Fitting a small binder to a bacterial acetyltransferase

An exposed protein strand poses two chemical problems at once. Its backbone needs hydrogen-bond partners to replace water, while its oily side chains need cover. The target here, a bacterial ribosomal protein N-acetylase, offered such strands near its amino terminus, beside a helical surface that mixed hydrophobic and polar groups. Every structure and outcome below was computed, and none was measured.

The target sequence: MIETSIVDITFVKGVGIQLIVLETSRLILRHAALTDVEFILTLLNTPGFIENIGDRGVRDLCHAQTYLIDGPISSYQQNGFGLYVVELKSSGESIGLSGLVKRLVLDAPDLGYAFLPGFWGKGYAVESAQAVVCHSKDLSISRILGIVSPGNTASIKVLEKVGMAFDTTMVWEEDNSEVLLYRLT

The starting 66-residue minibinder: MFILRAKDPEVRRKLYKVYAELMRRLAEEGGDEEAIFRELLRKYGLEAPEVDPDEEGKVYPLTELN

This is the structural model for those sequences.
């Protein structure tokens, strides 16, 4: 029997309310908050994010706030899950997003992650994604998908390392691009 | 810093609703985040204890209202 996850709310002076969902050896995964607008603006405008994941049209702090409210924060309320901000325990830095996304065009949630380039190659994406997959059992989620561009070999390796296998290719409706569909086995 | 711990899945679901409302209200109106958070907890039948700001890291249970 998998033990029920503990959710902690912390109140940190100068930072505000934080809702911590998951903890790993090096990472904290927490709900996104309005104080994340600068981090979100930076992450979503990295060249790698734009070129390989897509341009979300987030160009200023007002756009970043709207993204947070309408995206991950709305998802937590509606679905009980969403993209979490990944923090390093050692520094308190926000380094990426990792979590589950519910999309109308898919019949199961998909694993999503994106990290600032300075934190690539250190196993953080795999570490956070493994924790997300484990957490999904507490949420009674039986199926998890992964969507990735064919050329994104780093992301494909993350999906494979968390136990997902290639299923098929499909046309992504937003931009008509070809993407690879992975499925958790 | 202090910690409110929620082990019960039903309490967690209520917290997610509280959190979303808190963020929306802060975005639209601003205000005292902790005060709004405690107001919203009570709306959903929860109560957080008053805490000693000098007791860093202390863990408190989140209490359902009768």
């Amino acid at each position: 029997m998998i033990e029920t996850s503990i959710v902690d709310i912390t109140f940190v002076k100068g930072v505000g309310i934080q809702l911590i969902v998951l903890e790993t050896s090096r990472l904290i995964l927490r709900h996104a908050a309005l104080t994340d607008v600068e981090f979100i603006l930076t992450l979503l405008n990295t060249p790698g994010f734009i070129e390989n994941i897509g341009d979300r049209g987030v160009r200023d702090l007002c756009h970043a706030q709207t993204y947070l409210i309408d995206g991950p924060i709305s998802s937590y309320q509606q679905n009980g899950f969403g993209l979490y901000v990944v923090e390093l325990k050692s520094s308190g830095e926000s380094i990426g997003l990792s979590g589950l996304v519910k999309r109308l065009v898919l019949d199961a949630p998909d694993l999503g992650y994106a990290f600032l380039p300075g934190f690539w190659g250190k196993g953080y994406a795999v570490e956070s994604a493994q924790a997300v997959v484990c957490h999904s059992k507490d949420l009674s989620i039986s199926r998890i998908l992964g969507i990735v561009s064919p050329g994104n070999t780093a992301s494909i390796k993350v999906l494979e390392k968390v136990g997902m296998a290639f299923d098929t290719t499909m046309v992504w409706e937003e931009d008509n691009s070809e993407v690879l569909l992975y499925r958790l086995t | 810093m202090f910690i409110l711990r929620a082990k019960d899945p039903e309490v967690r679901r209520k917290l997610y609703k509280v959190y979303a409302e808190l963020m929306r209200r802060l975005a639209e109106e601003g205000g005292d985040e902790e005060a709004i958070f405690r107001e919203l907890l009570r709306k959903y039948g929860l109560e957080a204890p008053e805490v000693d700001p000098d007791e860093e890291g202390k863990v408190y249970p989140l209490t359902e209202l009768n």

In the starting model, the binder's first strand paired with the target around Ile9 and Phe11. Its first helix stretched from the target's Leu19 toward Leu34 and Ile69, and its second helix met the target's Ile17. Each step made one or more replacements in the incumbent, the best design so far.

The first step changed leucine 4 to proline and tyrosine 19 to phenylalanine, and it came out ahead in the prediction. Phe19 gave up a hydrogen bond to the backbone of the target's Ala32 but kept the ring contacts with Leu19, His31 and Ala32 and added Ala33. Proline has no amide hydrogen to donate, and the backbone bonds from binder positions 4 and 2 to the target's Ile9 and Phe11 disappeared. Either replacement could have supplied the gain, and both were carried forward.

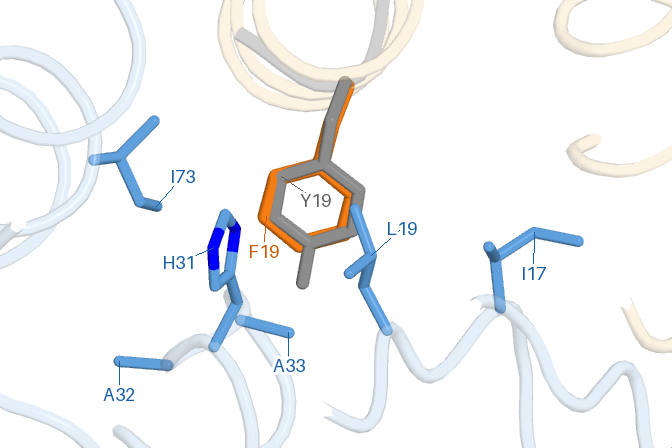
Tyrosine 19 to phenylalanine near the target's Leu19, His31, Ala32 and Ala33, with the old side chain gray, the new one orange and target residues blue. Here and below, any dashes link polar atoms that lie close in one sampled model; the text counts only contacts that most of the models share.

Next, phenylalanine 2 to valine with tyrosine 16 to phenylalanine came out behind in the prediction. Neither residue at position 2 held a lasting contact. Phe16 still met the target's His31, Tyr76 and Gly80 but lost Leu19, so the hydroxyl may have helped seat the ring.

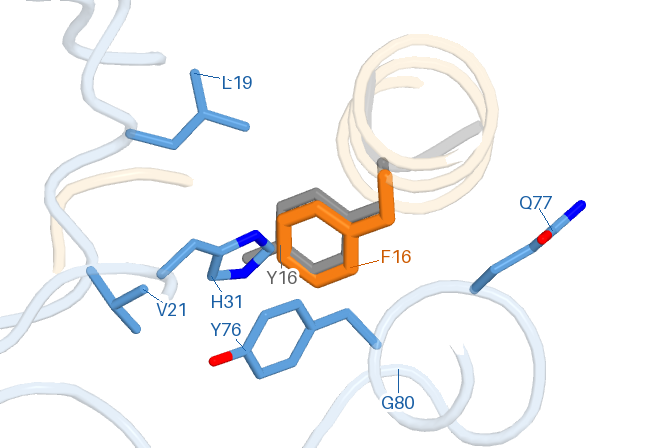
Tyrosine 16 to phenylalanine among the target's Leu19, His31, Tyr76 and Gly80.

Changing glutamate 34 to glutamine left the prediction about level, and the incumbent stayed. The binder settled a little differently, but both side chains rested against the target's Phe11, suggesting that the charge mattered little.

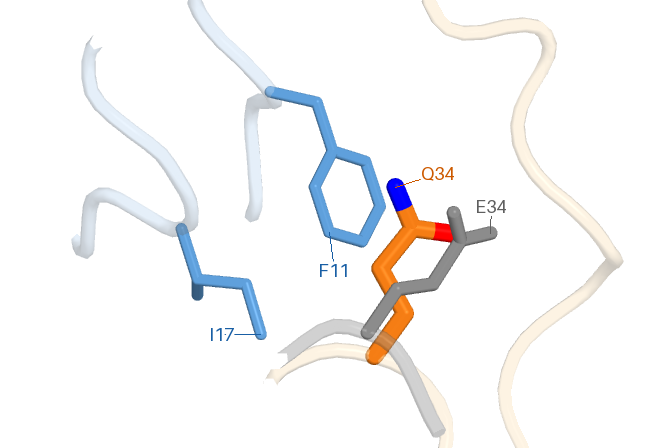
Glutamate 34 to glutamine beside the target's Phe11 and Ile17.

Alanine 20 to valine, glutamate 34 to leucine and phenylalanine 37 to leucine together fell far behind in the prediction. The binder could no longer be placed reliably. The original residues had met the target's Gln77, Phe11, and Ile9 and Ile17, respectively. Crowding at position 20 or loss of the broad ring at 37 could have been responsible.

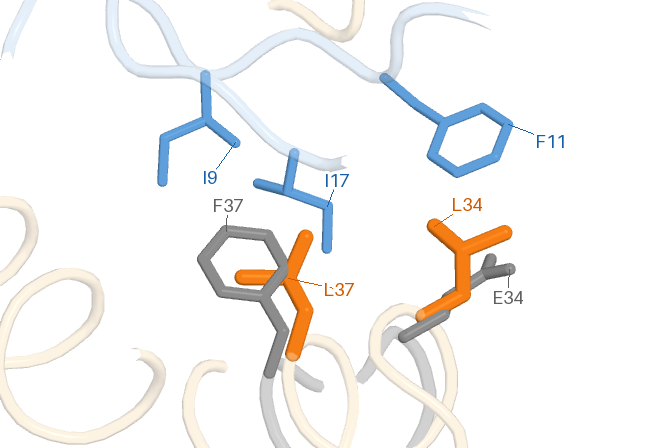
Phenylalanine 37 and glutamate 34, each to leucine, near the target's Ile9, Phe11 and Ile17.

Step five, tyrosine 16 to arginine with methionine 23 to glutamate, came out far behind in the prediction and gave no dependable binding arrangement. Tyr16 had nestled among the target's Leu19, His31, Tyr76 and Gly80, while Met23 covered Ala33, Leu34 and Ile73. Charges are costly to strip of water, which probably made them poor fits for these largely nonpolar patches.

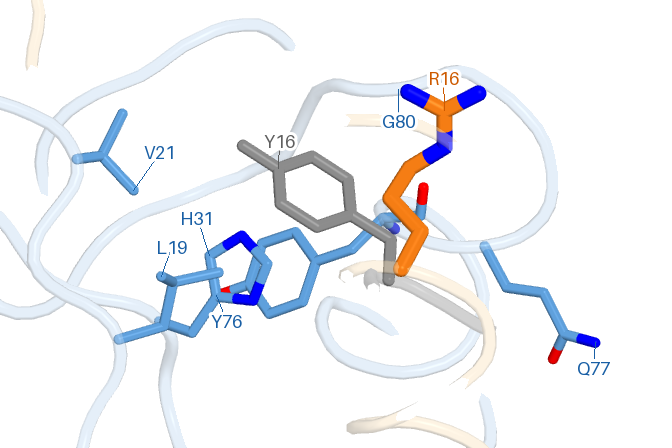
Tyrosine 16 to arginine near the target's Leu19, His31 and Tyr76.

Leucine 26 to asparagine, on its own, put the design far behind in the prediction. Both residues only grazed the target's Leu34. Elsewhere, binder Arg24 lost the target's Ile69, and binder Phe2 found Thr24, Ala131 and Cys134. The local contacts explained little, though asparagine favors helices less than leucine and may have unsettled this one.

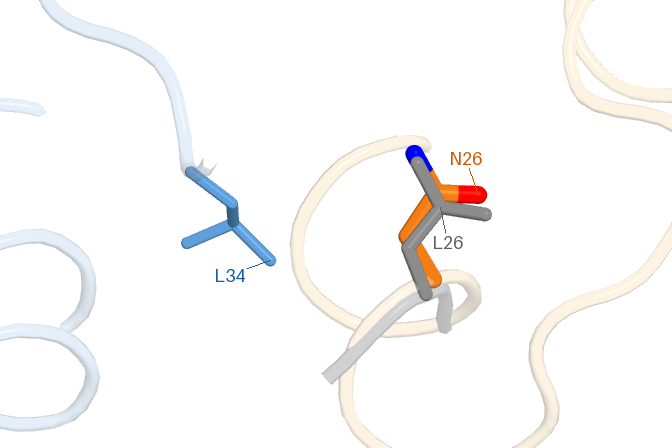
Leucine 26 to asparagine beside the target's Leu34.

With alanine 27 to proline and proline 53 to lysine, the design came out behind in the prediction. Pro27 kept the target's Gln65 and added Leu34, while Lys53 just brushed Phe11. Proline interrupts a helix's hydrogen bonding, a cost that may have outweighed the added contact.

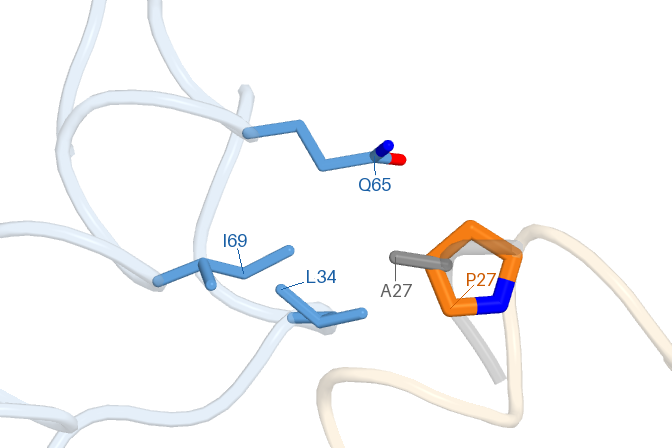
Alanine 27 to proline near the target's Leu34, Gln65 and Ile69.

Glutamate 33 to arginine and glutamate 56 to lysine landed far behind in the prediction, with the binder's placement uncertain. Glu33 had lain against the target's Gly16 and Ile17 and hydrogen-bonded to the Ile17 backbone. Glu56 had lightly met the target's Val12 and Lys13. Reversing the charges could have removed that bond and introduced repulsion from Lys13.

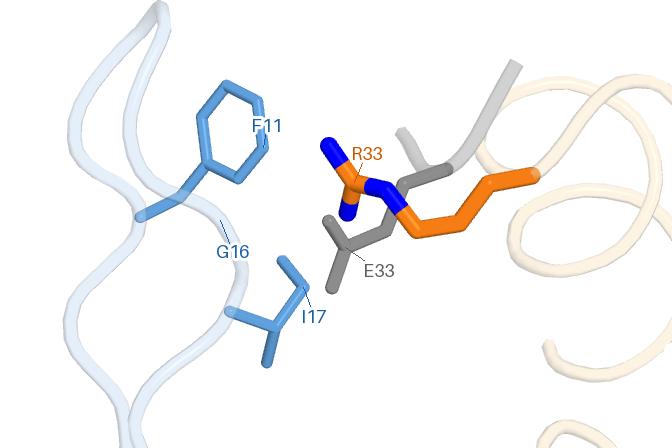
Glutamate 33 to arginine, with the variant laid onto the earlier design's pose, near the target's Gly16 and Ile17.

In step nine, leucine 15 to phenylalanine came out far behind in the prediction. Leucine had bridged the target's Ile9 and Leu19, whereas the ring reached only Ile9. Binder Lys17 also lost the target's Gln77, although binder Gly57 gained a hydrogen bond to Thr10. The rigid ring was probably the wrong shape for this space.

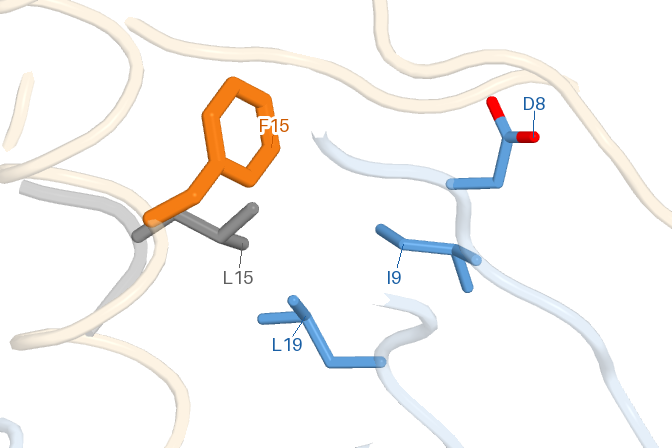
Leucine 15 to phenylalanine near the target's Ile9 and Leu19.

The pairing of arginine 12 to lysine with arginine 24 to lysine came out behind in the prediction. Position 12 exchanged faint contacts with the target's Asp138 and Leu139 for one with Val7. Lys24 kept the target's Ile69 but lacked arginine's hydrogen bond to Gln77, and binder Tyr16 slipped off the target's Leu19. This step could not apportion the loss.

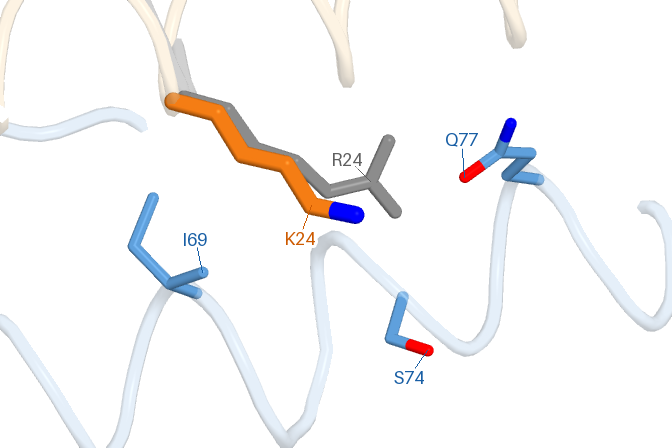
Arginine 24 to lysine near the target's Ile69 and Gln77.

Phenylalanine 2 to arginine moved ahead in the prediction and became the incumbent. Where phenylalanine had held no consistent contact, arginine formed a salt bridge with the target's Glu87, hydrogen-bonded to Gln18, lay along Val12 and Ile20, and paired its backbone with Thr10. The binder repositioned, and its Met1 joined the target's Gly16 through a backbone bond. A long nonpolar stem with a charged tip apparently suited this mixed surface, despite the target's nearby Arg30 and the loss of contacts from binder Glu34 and Phe37 to the target's Phe11 and Ile9.

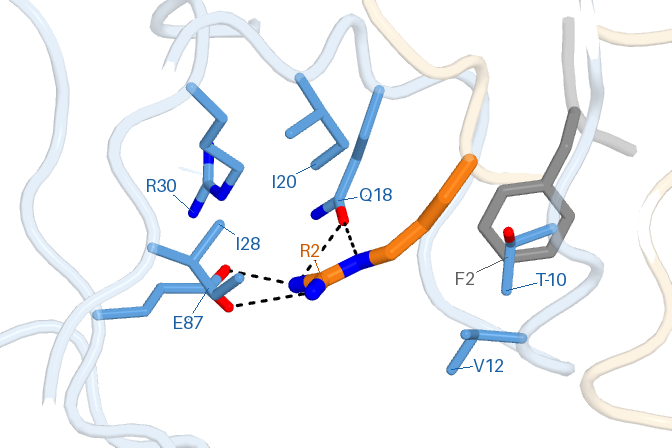
Phenylalanine 2 to arginine, with the old binder laid onto the new pose, near the target's Thr10, Gln18, Ile20 and Glu87.

Step twelve combined arginine 12 to asparagine, leucine 26 to methionine and glutamate 64 to proline, and came out ahead in the prediction. Position 12 stayed clear of the target, and Met26 skimmed its Leu34 as leucine had. Position 64 moved from the target's Thr4 to Ile6, a natural partner for proline's nonpolar ring. Binder Val11 also reached Ile6, while binder Arg5 and Glu56 bonded to the target backbone at Val21 and Lys13. No single replacement could be credited, and all three were kept.

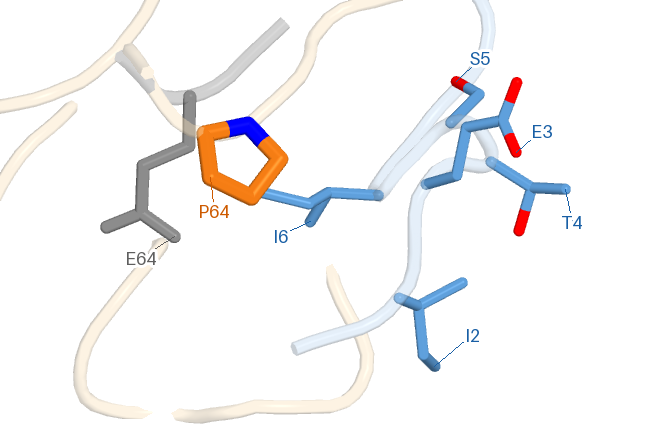
Glutamate 64 to proline beside the target's Thr4, Ser5 and Ile6.

Arginine 24 to lysine, now alone, made little difference to the prediction and was not adopted. The contact with the target's Ile69 survived, while the Gln77 hydrogen bond went, as did binder Arg5's bond to the target's Val21. Those bonds seemed dispensable here, so the earlier setback may have involved Lys12 or the different incumbent.

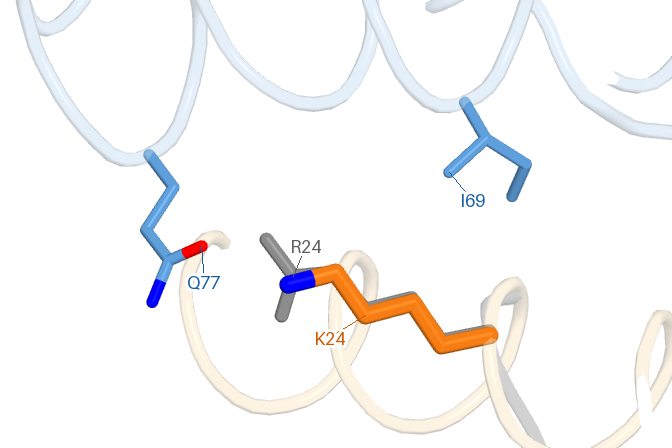
Arginine 24 to lysine beside the target's Ile69 and Gln77.

Proline 4 to arginine came out behind in the prediction. Arginine left the target's Val7 but gained a backbone bond to Asp8, contact with Ile20 and a salt bridge to Glu23. Meanwhile, binder Val11 lost the target's Ile6, binder Glu56 lost Val12 and Lys13, and binder Arg2 drew close to the like-charged Arg30. The local gains seem to have been paid for elsewhere.

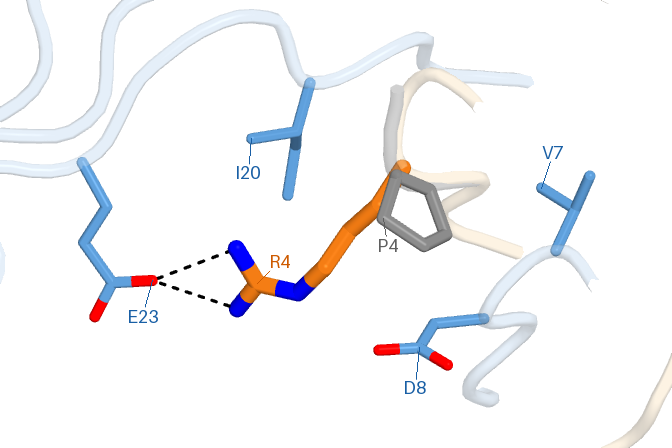
Proline 4 to arginine near the target's Val7, Asp8, Ile20 and Glu23.

The prediction stayed roughly even after proline 53 to alanine and glutamate 55 to aspartate, so the incumbent remained. Both loop positions lost their glancing contact with the target's Phe11. As the binder resettled, its Arg2 let go of the target's Thr10 and Val12, while its Leu15 and Glu33 picked up the target's Leu19 and Gly16, perhaps in compensation.

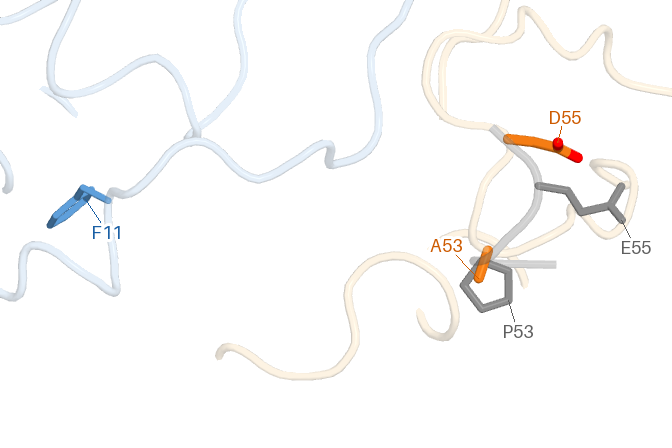
Proline 53 to alanine and glutamate 55 to aspartate near the target's Phe11.

Leucine 46 to phenylalanine, lysine 58 to aspartate and leucine 62 to isoleucine jointly came out behind in the prediction. Position 46 lost a marginal contact with the target's Ile6, while Asp58 preserved the backbone bond to Phe11. Ile62 still held the target's Val7 and Ile9 but dropped the hydrogen bonds to Ser5 and Ile6. Binder Tyr60 and Val51 also left the target's Phe11, suggesting a loosening along the binder's second strand.

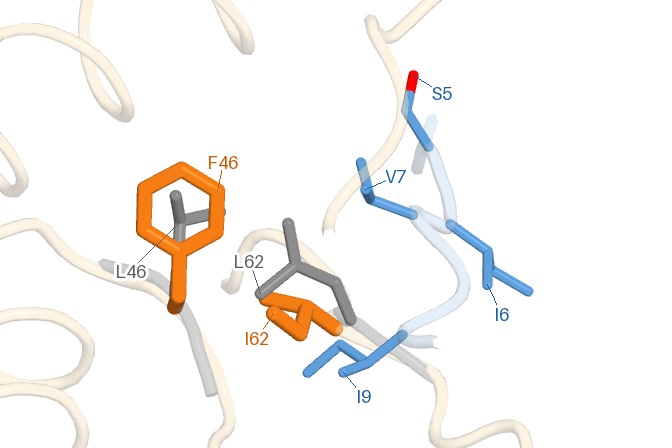
Leucine 62 to isoleucine and leucine 46 to phenylalanine near the target's Ser5, Ile6, Val7 and Ile9.

Alanine 20 to glutamine, phenylalanine 37 to glutamate and leucine 62 to glutamine came out far behind in the prediction. No trustworthy complex emerged. Ala20 had sat against the target's Gln77, Phe37 against Ile17, and Leu62 against Val7 and Ile9. Making all three polar plausibly removed too much hydrophobic cover.

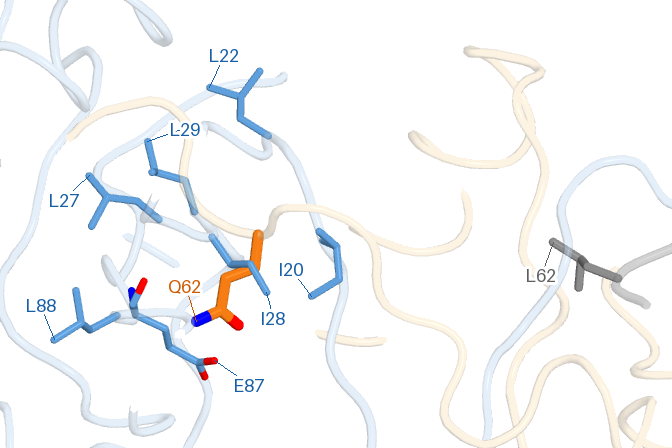
Leucine 62 to glutamine, with the variant laid onto the earlier design's pose, and the target's Ile20, Leu22, Ile28 and Leu29.

Isoleucine 3 to phenylalanine came out behind in the prediction. The backbone bonds to the target's Gln18 and Ile20 held, but the side chain traded Ile9 and Leu19 for Ile17. Binder Val11 and Glu56 lost target contacts too. As at position 15, an aliphatic side chain seemed to fit between the target's Ile9 and Leu19 better than a ring.

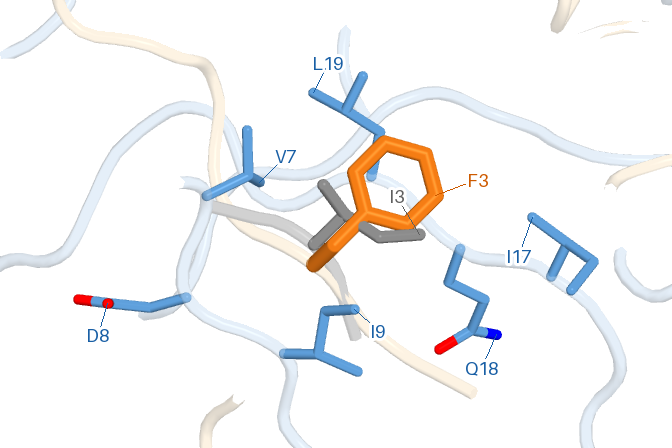
Isoleucine 3 to phenylalanine among the target's Ile9, Ile17 and Leu19.

The best design overall was the one from step twelve, carrying Arg2, Pro4, Asn12, Phe19, Met26 and Pro64. It finished far ahead of the start in the prediction, with a confidently modelled interface.

Its sequence: MRIPRAKDPEVNRKLYKVFAELMRRMAEEGGDEEAIFRELLRKYGLEAPEVDPDEEGKVYPLTPLN

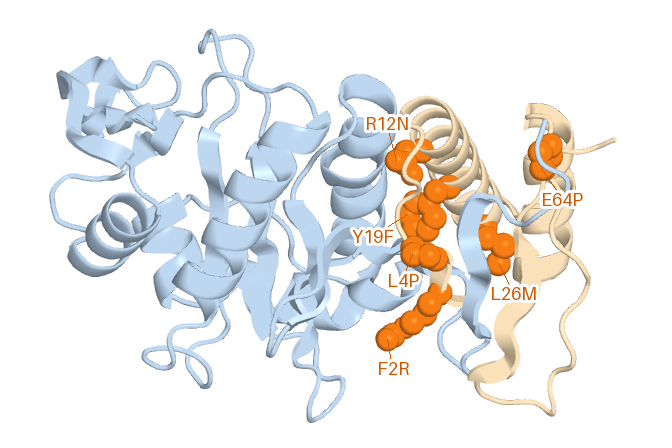
The whole final complex, with the target pale blue, the binder pale orange and side chains that differ from the start as orange spheres.

For this target, the predictions favored backbone pairing from two parts of the binder. Residues 1 to 5 ran along the target's Gly16 to Val21, and residues 57 to 62 along its Ser5 to Phe11. The clearest single gain was binder Arg2, whose stem covered nonpolar residues while its tip reached the target's Glu87. Aliphatic side chains suited binder positions 3, 15 and 62, around the target's Ile9. The favored designs also had aromatic Tyr16 and Phe19 by the target's Leu19 and His31, Met23 by its Leu34 and Ile73, and Phe37 by its Ile17, along with small Ala20 and Ala27 and acidic Glu33 and Glu56, though these were tested only in combinations.

The predictions argued against rings at binder positions 3 and 15, arginine at 4 and asparagine at 26. Less directly, they disfavored proline at 27, positive charges at 33 and 56, and polar or charged groups on the hydrophobic patches. Conservative changes at 24, 34, 53 and 55 could be tolerated, but brought no predicted gain.